# Redesign of an Antibody Fv Against Dynein Light Chain

Target, dynein light chain from Ascaridoidea: MAFTKQTAVTLKSVDMAYERAMVAEAVAKNQILLEDSNEATIARAIKRRFDDLYGPSWQCVVGKSFGCYVTHQLNQFTHFYIGDYAVLLYKSV

Starting antibody Fv, heavy chain (HC) and light chain (LC), each numbered sequentially: VH: EVQLQQSGPELVKPGASVKMSCKASGYTFDDVFMNWVKQSHGKSLEWIGRIYVALDSIFYNQKFKGKATLTVDKSSRTAHMELRSLTSADSALYFCVRDDLPKDNVMAYWGQGTTVTVSS VL: DILLTQSPAILSVSPGERVSFSCRASQSVSNYLHWYQQRTNGSPRLVIKYANTLESGIPSRFSGSGSGTDFTLSINSVESEDIADYYCQQSSRSPSTFGGGTKLEIK

Structure prediction before any mutation:
């Protein structure tokens, strides 16, 4: 049965400039389209790109369904859905 | 350091299309957003969209979806915007604008602008 | 879309005076508010980012303040090179939007 990968984005909660949040969306979309992608590899790719671009201490969680409550630096938090995945990305204090 | 050189002015007829270019120099042309901004006769500024060059990920202002098409050519370090089905309302000055990655996602580096004039 | 309303449309001041530019957002943009200067026949130039952070290379007479919906750009002693149009821009929500601008004139 062929797998259809979906990349539609829905924002859940955002404290991040829209442009920066778009980087996370772009990386997630790119990773989801890879044949061997999974939650861990998507999270790693987003975190690594953000550490490279914006400095260290980014945390990323990717899953199908989860609750979250975290403390984050001002302007450095996004939580969105892309396809069947939920993505949490933030810079810890 | 970052320099954006835009293509020259365009005089076009209603209904036609125009494709303008924005050539980047002085930096890596991949981990950046290239934005496009319209400045109308009354000097109002409107964000058209942006493309994340590394991944060809395009984000449009919904108002310009169907009007504008954004592309990049990484080998020539050039971004393009095509406007189609031109009307007099499309007559404007169009800027390409690169963000300030990795420092900030702020539209910091502006090209000189391309004037588009739509006349019969 | 978030509407940014700039007032007044024109500010006329004497050299050396303090001037303030107002930008009001239709809903909160937190501190995701940036200010640009555009001289006649020039491209916009970033002056203030994130409400109050001065861009490198911009004179210290420029400052920004505000958060949420009400923002101010100030020049504490206007000089002739400051004659320009000034725009605010928000990056809190898509689509990014600009204010209508305020023209600074010197008497």

Structures and binding outcomes here all come from computation; none has been measured in an experiment.

## HC D31Q with LC Y32V

The variant carrying HC D31Q and LC Y32V is predicted to bind the target far worse than the starting design, which stays as the reference. In the reference, HC D31 in CDR-H1 forms a salt bridge with target R49 and rests against target L53. LC Y32 in CDR-L1 hydrogen-bonds to target D15, N75 and the backbone of M16, and covers M16, A17 and N75. The model finds no reliable placement for the variant, so its new contacts cannot be read. A likely reason is chemical: glutamine has no charge to offer R49, and valine has neither the ring nor the hydroxyl of tyrosine.

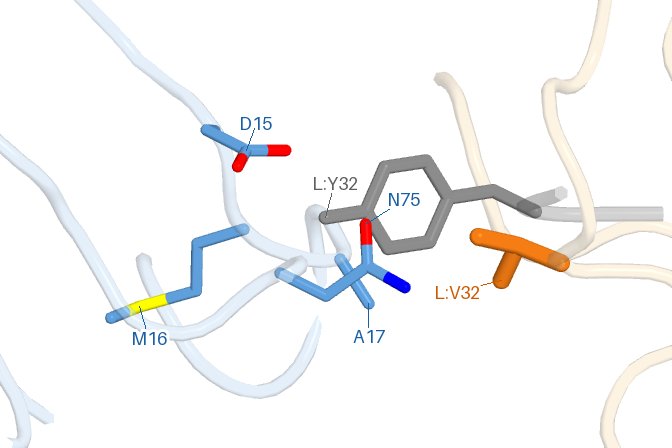
Close-up of LC Y32V, with the old side chain in gray, the new one in orange and target residues D15, M16, A17 and N75 in blue. Only one of the repeated predictions is pictured each time, with dashes for its possible hydrogen bonds; only those that persist from model to model count as bonds in the text.

## HC L101F with LC N31Y

Per the model, HC L101F with LC N31Y appears to compromise binding severely, and the reference is unchanged. HC L101, in CDR-H3, lies against target Y54, while LC N31, in CDR-L1, hydrogen-bonds to target N75. Both substitutions bring in larger aromatic side chains. The variant again has no trustworthy predicted position, so the contacts cannot show which change matters; the added bulk may be hard to fit.

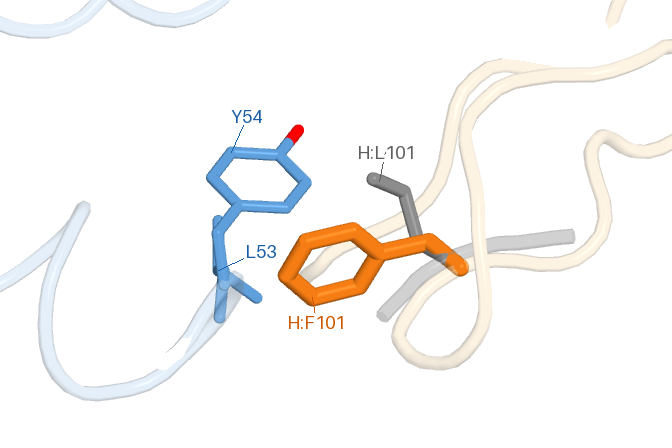
Close-up of HC L101F, with the variant laid onto the earlier design's pose and target residues L53 and Y54 shown.

## HC P102R with LC S91D

Flagging HC P102R with LC S91D: this pair is probably tighter than the reference, by prediction, and becomes the new reference. HC P102, in CDR-H3, only touches target L53. Arginine keeps that contact and adds a salt bridge to target D52 and a hydrogen bond to the D52 backbone. LC S91, in CDR-L3, shares a backbone-to-backbone hydrogen bond with target Y18. Aspartate retains it and adds a hydrogen bond to the backbone of target E19, although its negative charge sits near that of E19. HC D99 also comes to rest against E19. The likely gain is the pairing of opposite charges at D52, but the two substitutions are not separated here.

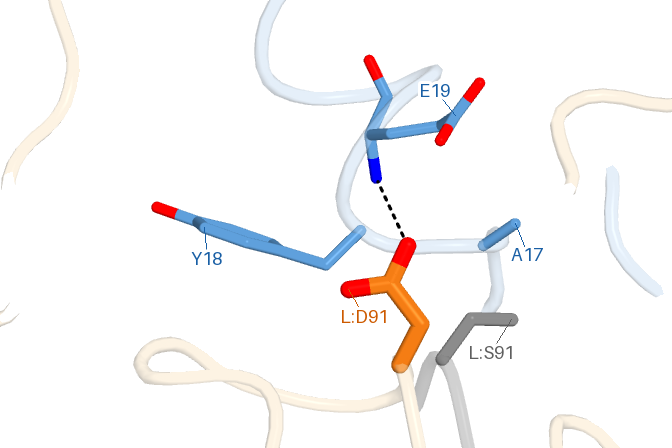
Close-up of LC S91D, with target residues A17, Y18 and E19.

## HC F33Y with LC D91L

HC F33Y with LC D91L appears detrimental to binding in the prediction, so the reference stays. HC F33, in CDR-H1, sits on target E19, M22 and V23. Tyrosine gains hydrogen bonds to the backbones of E19 and V23 but loses its contact with M22. LC L91 keeps the backbone pairing with target Y18 and lies against E19, yet gives up the hydrogen bond to the E19 backbone. The contact between HC D99 and E19 disappears as well. Leucine's side chain cannot hydrogen-bond, which may account for part of the loss.

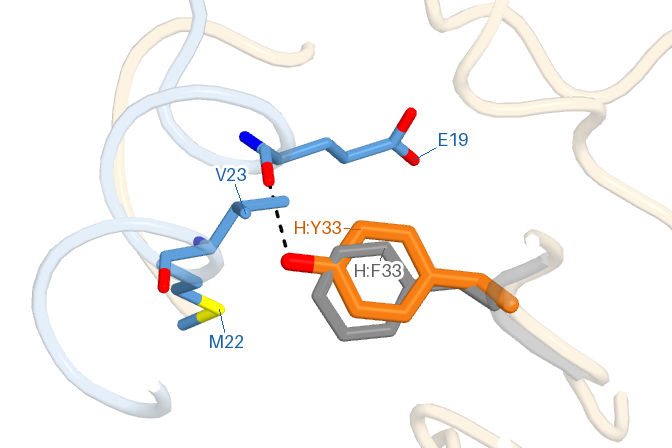
Close-up of HC F33Y, with target residues E19, M22 and V23.

## HC F33M with LC D91Y

Given HC F33M and LC D91Y, the model would expect binding that is diminished, and the reference is kept. HC M33 touches only target M22, where phenylalanine also covers E19 and V23. LC Y91 hydrogen-bonds to target E19 and rests on it, but the backbone pairing with target Y18 and the hydrogen bond to the E19 backbone are both gone. Methionine lacks an aromatic ring, which plausibly leaves this patch less well covered.

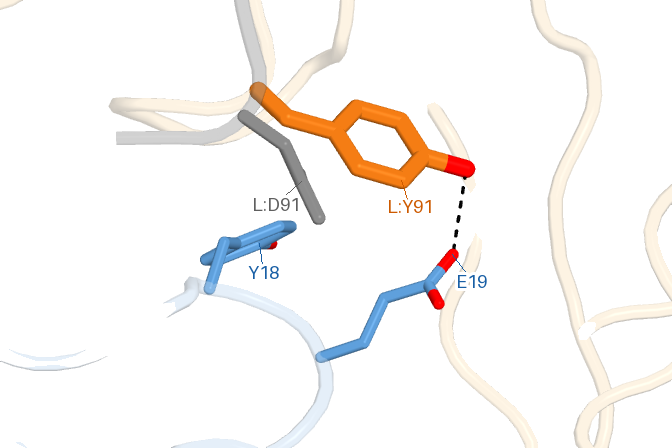
Close-up of LC D91Y, with target residues Y18 and E19.

## HC L101G with HC R102K

Assessed HC L101G with HC R102K; the binder is predicted to underperform the reference by a wide margin, and neither change is carried forward. In the current reference, HC L101 lies against target V23. Glycine has no side chain to do so and makes no lasting contact. HC K102 still touches target L53, but both the salt bridge to target D52 and the hydrogen bond to its backbone are absent. Lysine is also positive, so charge alone does not seem to secure the D52 interaction.

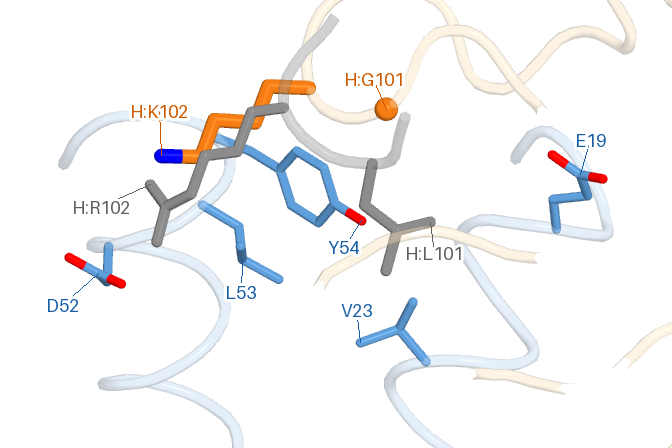
Close-up of HC R102K and HC L101G, with target residues E19, V23, D52, L53 and Y54.

## HC S57L with LC R93N

The variant with HC S57L and LC R93N is predicted to bind the target far worse, leaving the reference in place. HC S57, in CDR-H2, makes only marginal contact with target A26; leucine covers A26 and K29 more fully. LC R93, in CDR-L3, grazes target L11 and Y18, and asparagine retains only a faint contact with Y18. Elsewhere, HC N105 no longer rests on target R20, and LC D91 loses its hydrogen bond to the E19 backbone. These changes do not clearly explain so large a drop.

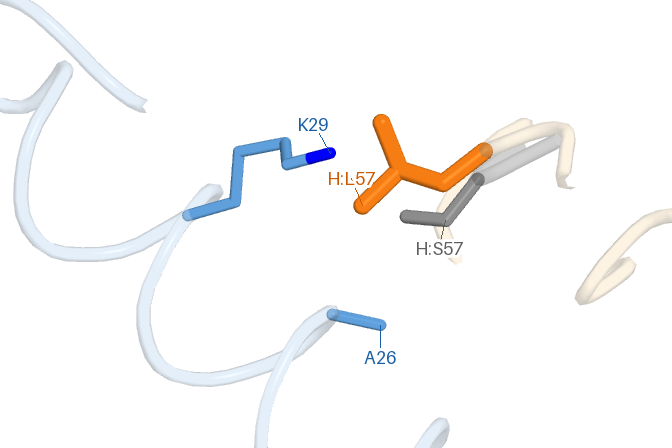
Close-up of HC S57L, with target residues A26 and K29.

## HC Y52H with LC S94G

Per the model, HC Y52H with LC S94G appears to compromise binding, and the reference holds. HC Y52, in CDR-H2, covers target V23 and A26 and hydrogen-bonds to target R49. Histidine is left with slight contact to V23 and R49. LC S94, in CDR-L3, sits against target Y18, a contact that glycine mostly loses. New contacts form from HC W47 and LC D91 to Y18 and from HC K103 to target L53, while HC D99, L101 and R102 each lose one. Histidine is smaller and more polar than tyrosine, a plausible reason for the poorer coverage.

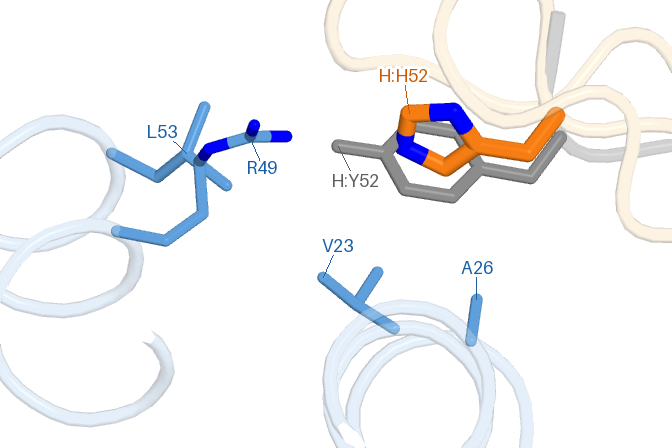
Close-up of HC Y52H, with target residues V23, A26, R49 and L53.

## HC R102G with HC N105D

Flagging HC R102G with HC N105D: the result is probably indistinguishable from the reference, by prediction, and the reference is retained. HC G102 gives up the salt bridge and hydrogen bond at target D52, keeping only light contact with L53 and Y54. HC D105, also in CDR-H3, replaces asparagine's hydrogen bond to target R20 with a salt bridge and keeps its hydrogen bond to target Y54, though it also brings negative charge near E19. On the light chain, Y32 trades its hydrogen bond to target D15 for one to the A17 backbone, and D91 loses its bond to the E19 backbone. The new charge pair with R20 may offset the one lost at D52.

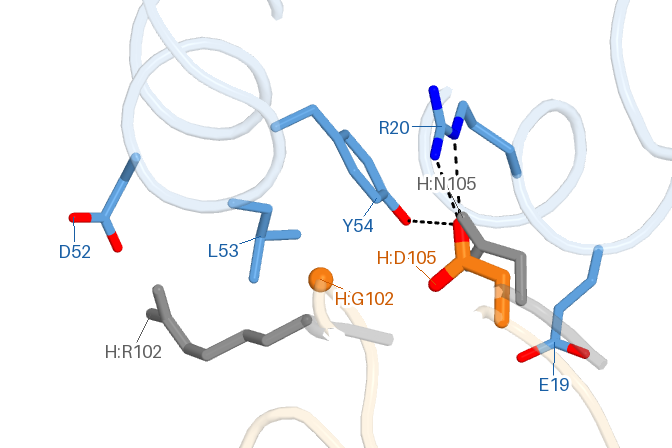
Close-up of HC N105D and HC R102G, with target residues E19, R20, D52, L53 and Y54.

## HC L101I with LC D91T

HC L101I with LC D91T appears detrimental to binding in the prediction, so the reference remains. HC I101 keeps contact with target V23, adds L53, and forms a hydrogen bond to target Y54 through its own backbone. LC T91 preserves the backbone pairing with target Y18 and touches E19, but loses aspartate's hydrogen bond to the E19 backbone. HC D99 also leaves E19, and HC N105 loses its hydrogen bond to Y54. Isoleucine's local contacts look sound, so the losses elsewhere may matter more.

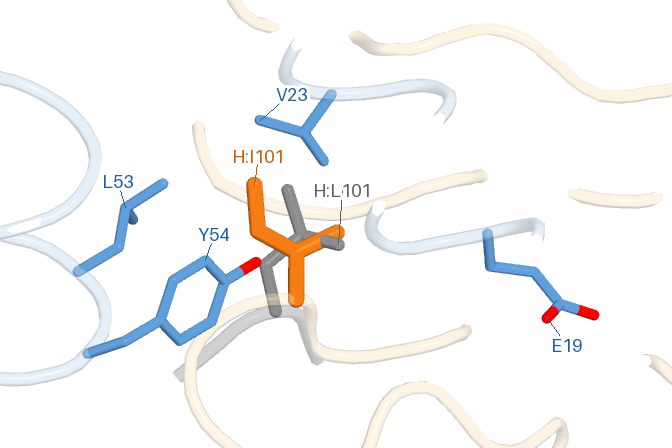
Close-up of HC L101I, with target residues E19, V23, L53 and Y54.

## HC D31A with HC L101F

Given HC D31A and HC L101F, the model would expect binding that is greatly diminished, and the reference is not replaced. In the reference, HC D31 touches target L53 and HC L101 touches target V23. The variant settles in a shifted position: A31 rests on target A26 and hydrogen-bonds to K29 through its backbone, while F101 covers M22, E25 and A26. HC F33 and R50 lose contact with M22, and HC Y52 loses A26. Phenylalanine's greater size may drive the shift, but the alanine change cannot be ruled out.

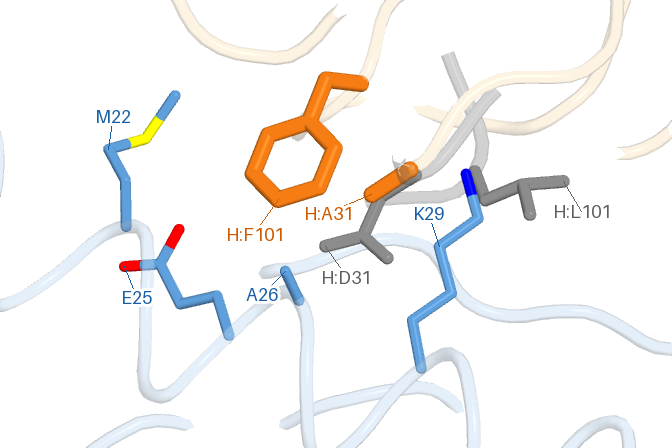
Close-up of HC L101F and HC D31A, with the old binder laid onto the new pose and target residues M22, E25, A26 and K29 shown.

## HC R50K with LC Y32E

Assessed HC R50K with LC Y32E; the binder is predicted to underperform the reference, which is kept. HC R50, in CDR-H2, lies over target E19 and M22. Lysine still covers M22 and forms a salt bridge with E19. LC E32, by contrast, keeps only a trace of contact with target A17, losing tyrosine's hydrogen bonds to D15, N75 and the M16 backbone. HC F33, D99 and N105 each lose a contact too. Glutamate has no aromatic ring and is negative, like nearby D15, so it is a plausible weak point.

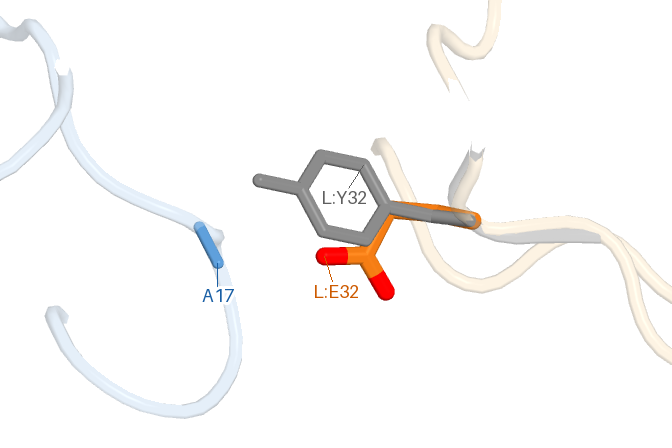
Close-up of LC Y32E, with the old binder laid onto the new pose and target residue A17 shown.

## HC D31E with HC S57V

The variant with HC D31E and HC S57V is predicted to bind the target better, and it becomes the new reference. HC D31 touches only target L53 in the previous reference; glutamate keeps that contact and forms a salt bridge with target R49. HC V57 rests firmly on target A26, which serine only grazes. One contact is lost, between LC Y32 and target N75. Glutamate keeps the negative charge on a longer side chain, which may help it engage R49, and valine suits a nonpolar neighbor. The two effects are not isolated.

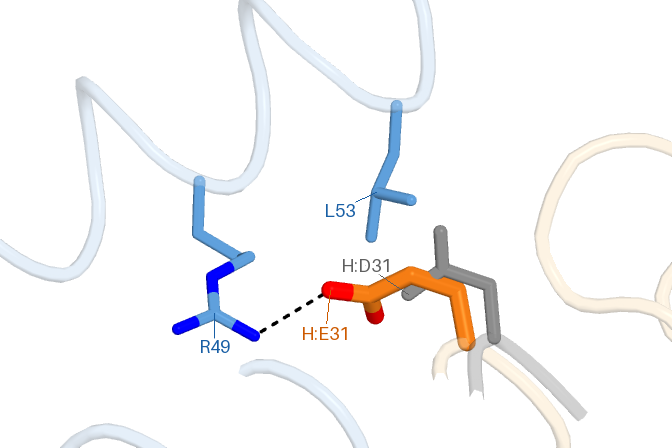
Close-up of HC D31E, with target residues R49 and L53.

## HC I58V with HC D99R

Per the model, HC I58V with HC D99R appears to compromise binding severely, and the reference stands. HC I58, in CDR-H2, makes slight contact with target K29, which valine loses. HC D99, in CDR-H3, sits against target E19 despite their matching negative charges; arginine turns this into a salt bridge. Yet HC L101 loses its backbone hydrogen bond to target Y54, and HC N105 loses its contacts with R20. The improved local charge match does not explain the outcome.

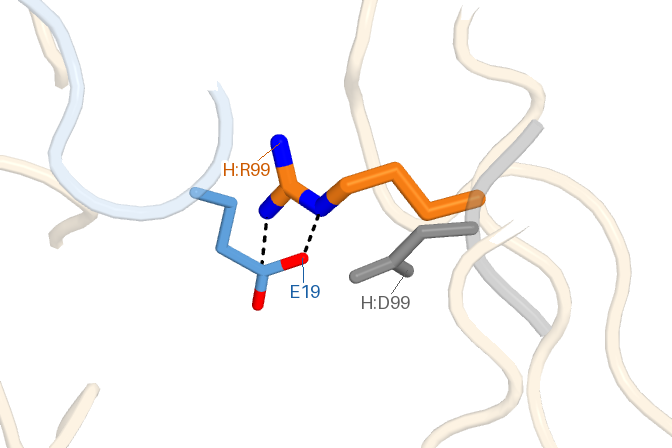
Close-up of HC D99R, with target residue E19.

## HC V32Y with HC V106G

Flagging HC V32Y with HC V106G: the pair is probably far looser than the reference, by prediction, and is not adopted. HC V32, in CDR-H1, has no lasting contact with the target, and HC V106, in CDR-H3, only grazes target E19. The model cannot place the variant with confidence. With so little direct contact to lose, the cause may lie within the antibody, where tyrosine adds bulk and glycine adds flexibility.

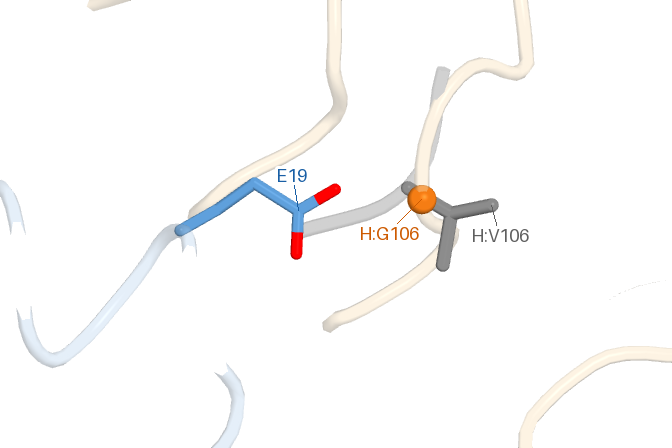
Close-up of HC V106G, with target residue E19.

## HC D99R with LC E55A

HC D99R with LC E55A appears strongly detrimental to binding in the prediction, and the reference is unchanged. HC R99 again forms a salt bridge with target E19. LC residue 55, in CDR-L2, does not make steady contact with the target before or after. HC R50 moves from target M22 to Y18, while HC F33 loses M22 and HC F59 loses E25. The favorable charge pairing at E19 thus comes with disturbed contacts nearby, though these may not account for the full drop.

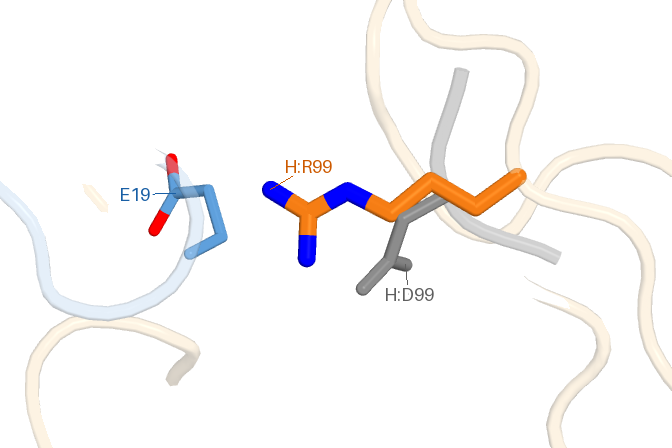
Close-up of HC D99R, with target residue E19.

## HC L55D with LC R93G

Given HC L55D and LC R93G, the model would expect binding that is diminished, so the reference is kept. HC L55, in CDR-H2, covers target A26, V27 and N30. Aspartate loses that coverage, gaining a salt bridge with target R49 and a backbone hydrogen bond to N30. HC E31, however, loses its own salt bridge with R49. LC residue 93 has only faint contact with target Y18 either way. Replacing a greasy side chain with a charged one probably costs more here than it returns.

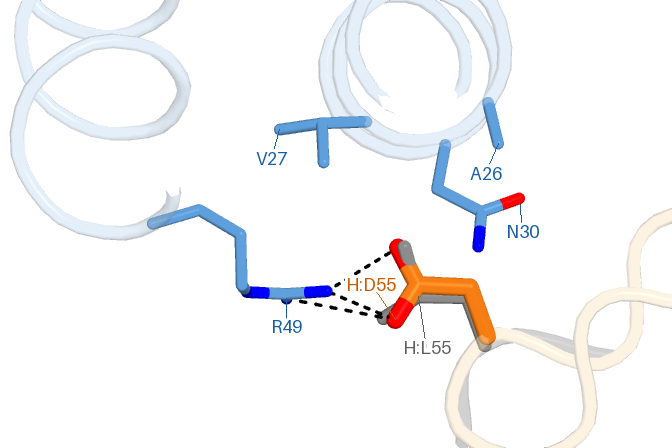
Close-up of HC L55D, with target residues A26, V27, N30 and R49.

## HC N105R with LC Y32E

Assessed HC N105R with LC Y32E; the binder is predicted to underperform the reference by a wide margin, and neither substitution is kept. HC N105 hydrogen-bonds to target E19, R20 and Y54, and LC Y32 holds D15, N75 and the M16 backbone. No dependable position emerges for the variant. Arginine brings positive charge toward target R20, and glutamate brings negative charge toward D15, so repulsion is a plausible contributor.

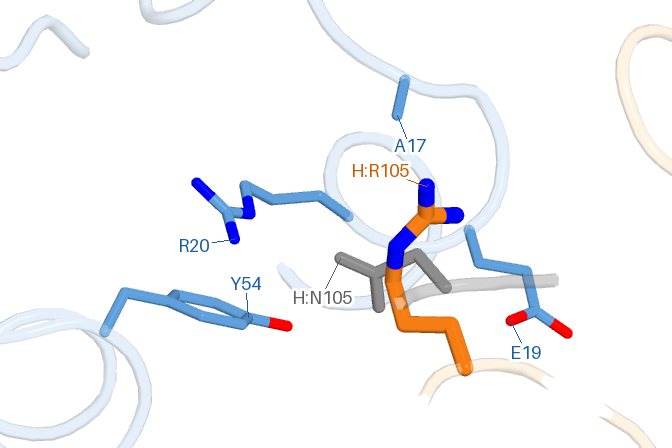
Close-up of HC N105R, with target residues A17, E19, R20 and Y54.

## Final design

The best design overall is the reference set by HC D31E with HC S57V, which also carries HC P102R and LC S91D. It is predicted to bind far better than the starting antibody.

Final antibody Fv, heavy chain then light chain: VH: EVQLQQSGPELVKPGASVKMSCKASGYTFDEVFMNWVKQSHGKSLEWIGRIYVALDVIFYNQKFKGKATLTVDKSSRTAHMELRSLTSADSALYFCVRDDLRKDNVMAYWGQGTTVTVSS VL: DILLTQSPAILSVSPGERVSFSCRASQSVSNYLHWYQQRTNGSPRLVIKYANTLESGIPSRFSGSGSGTDFTLSINSVESEDIADYYCQQDSRSPSTFGGGTKLEIK

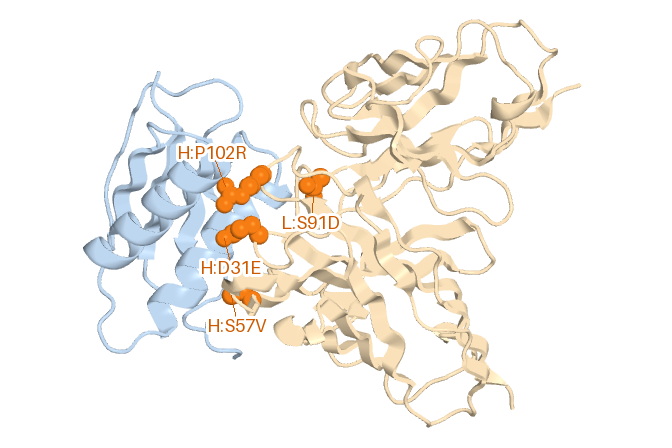
The whole final complex, with the target in pale blue, the binder in pale orange and the side chains that differ from the start as orange spheres.

## What this target favors in a binder

The predictions favor a heavy chain that covers the target's helical surface with nonpolar and aromatic side chains and places charges at its edges. HC F33 sits over E19, M22 and V23, and HC Y52 joins V23 and A26 to R49; every replacement tried at either position accompanies a loss. HC L55 also appears best left nonpolar over A26, V27 and N30. At HC 57, a small nonpolar side chain is favored beside A26: valine belongs to an improved pair, whereas the larger leucine belongs to a much poorer one.

Charge needs careful placement. An acid at HC 31 suits R49, with glutamate appearing in the improved design and the uncharged glutamine and alanine in much weaker variants. Arginine at HC 102 can pair with D52, but the neutral result with glycine, alongside HC N105D, shows that the pairing is not strictly required. Asparagine serves well at HC 105 and aspartate may be tolerated, while arginine looks risky beside R20. HC D99 is a caution against judging by charge alone: arginine there pairs with E19, yet both variants containing it are predicted to be far worse.

HC L101 favors leucine, since glycine, phenylalanine and isoleucine all appear in weaker variants. On the light chain, Y32 is the main anchor, and neither valine nor glutamate replaces its ring and hydroxyl. LC D91 is favored for its hydrogen bond to the E19 backbone, despite the nearby negative charge.

The predictions therefore advise against oversized side chains in CDR-H3, charge in the nonpolar patch, and changes to residues such as HC V32 and V106 merely because they seem to touch little. Most substitutions were tested in pairs, so these preferences remain provisional for any single position.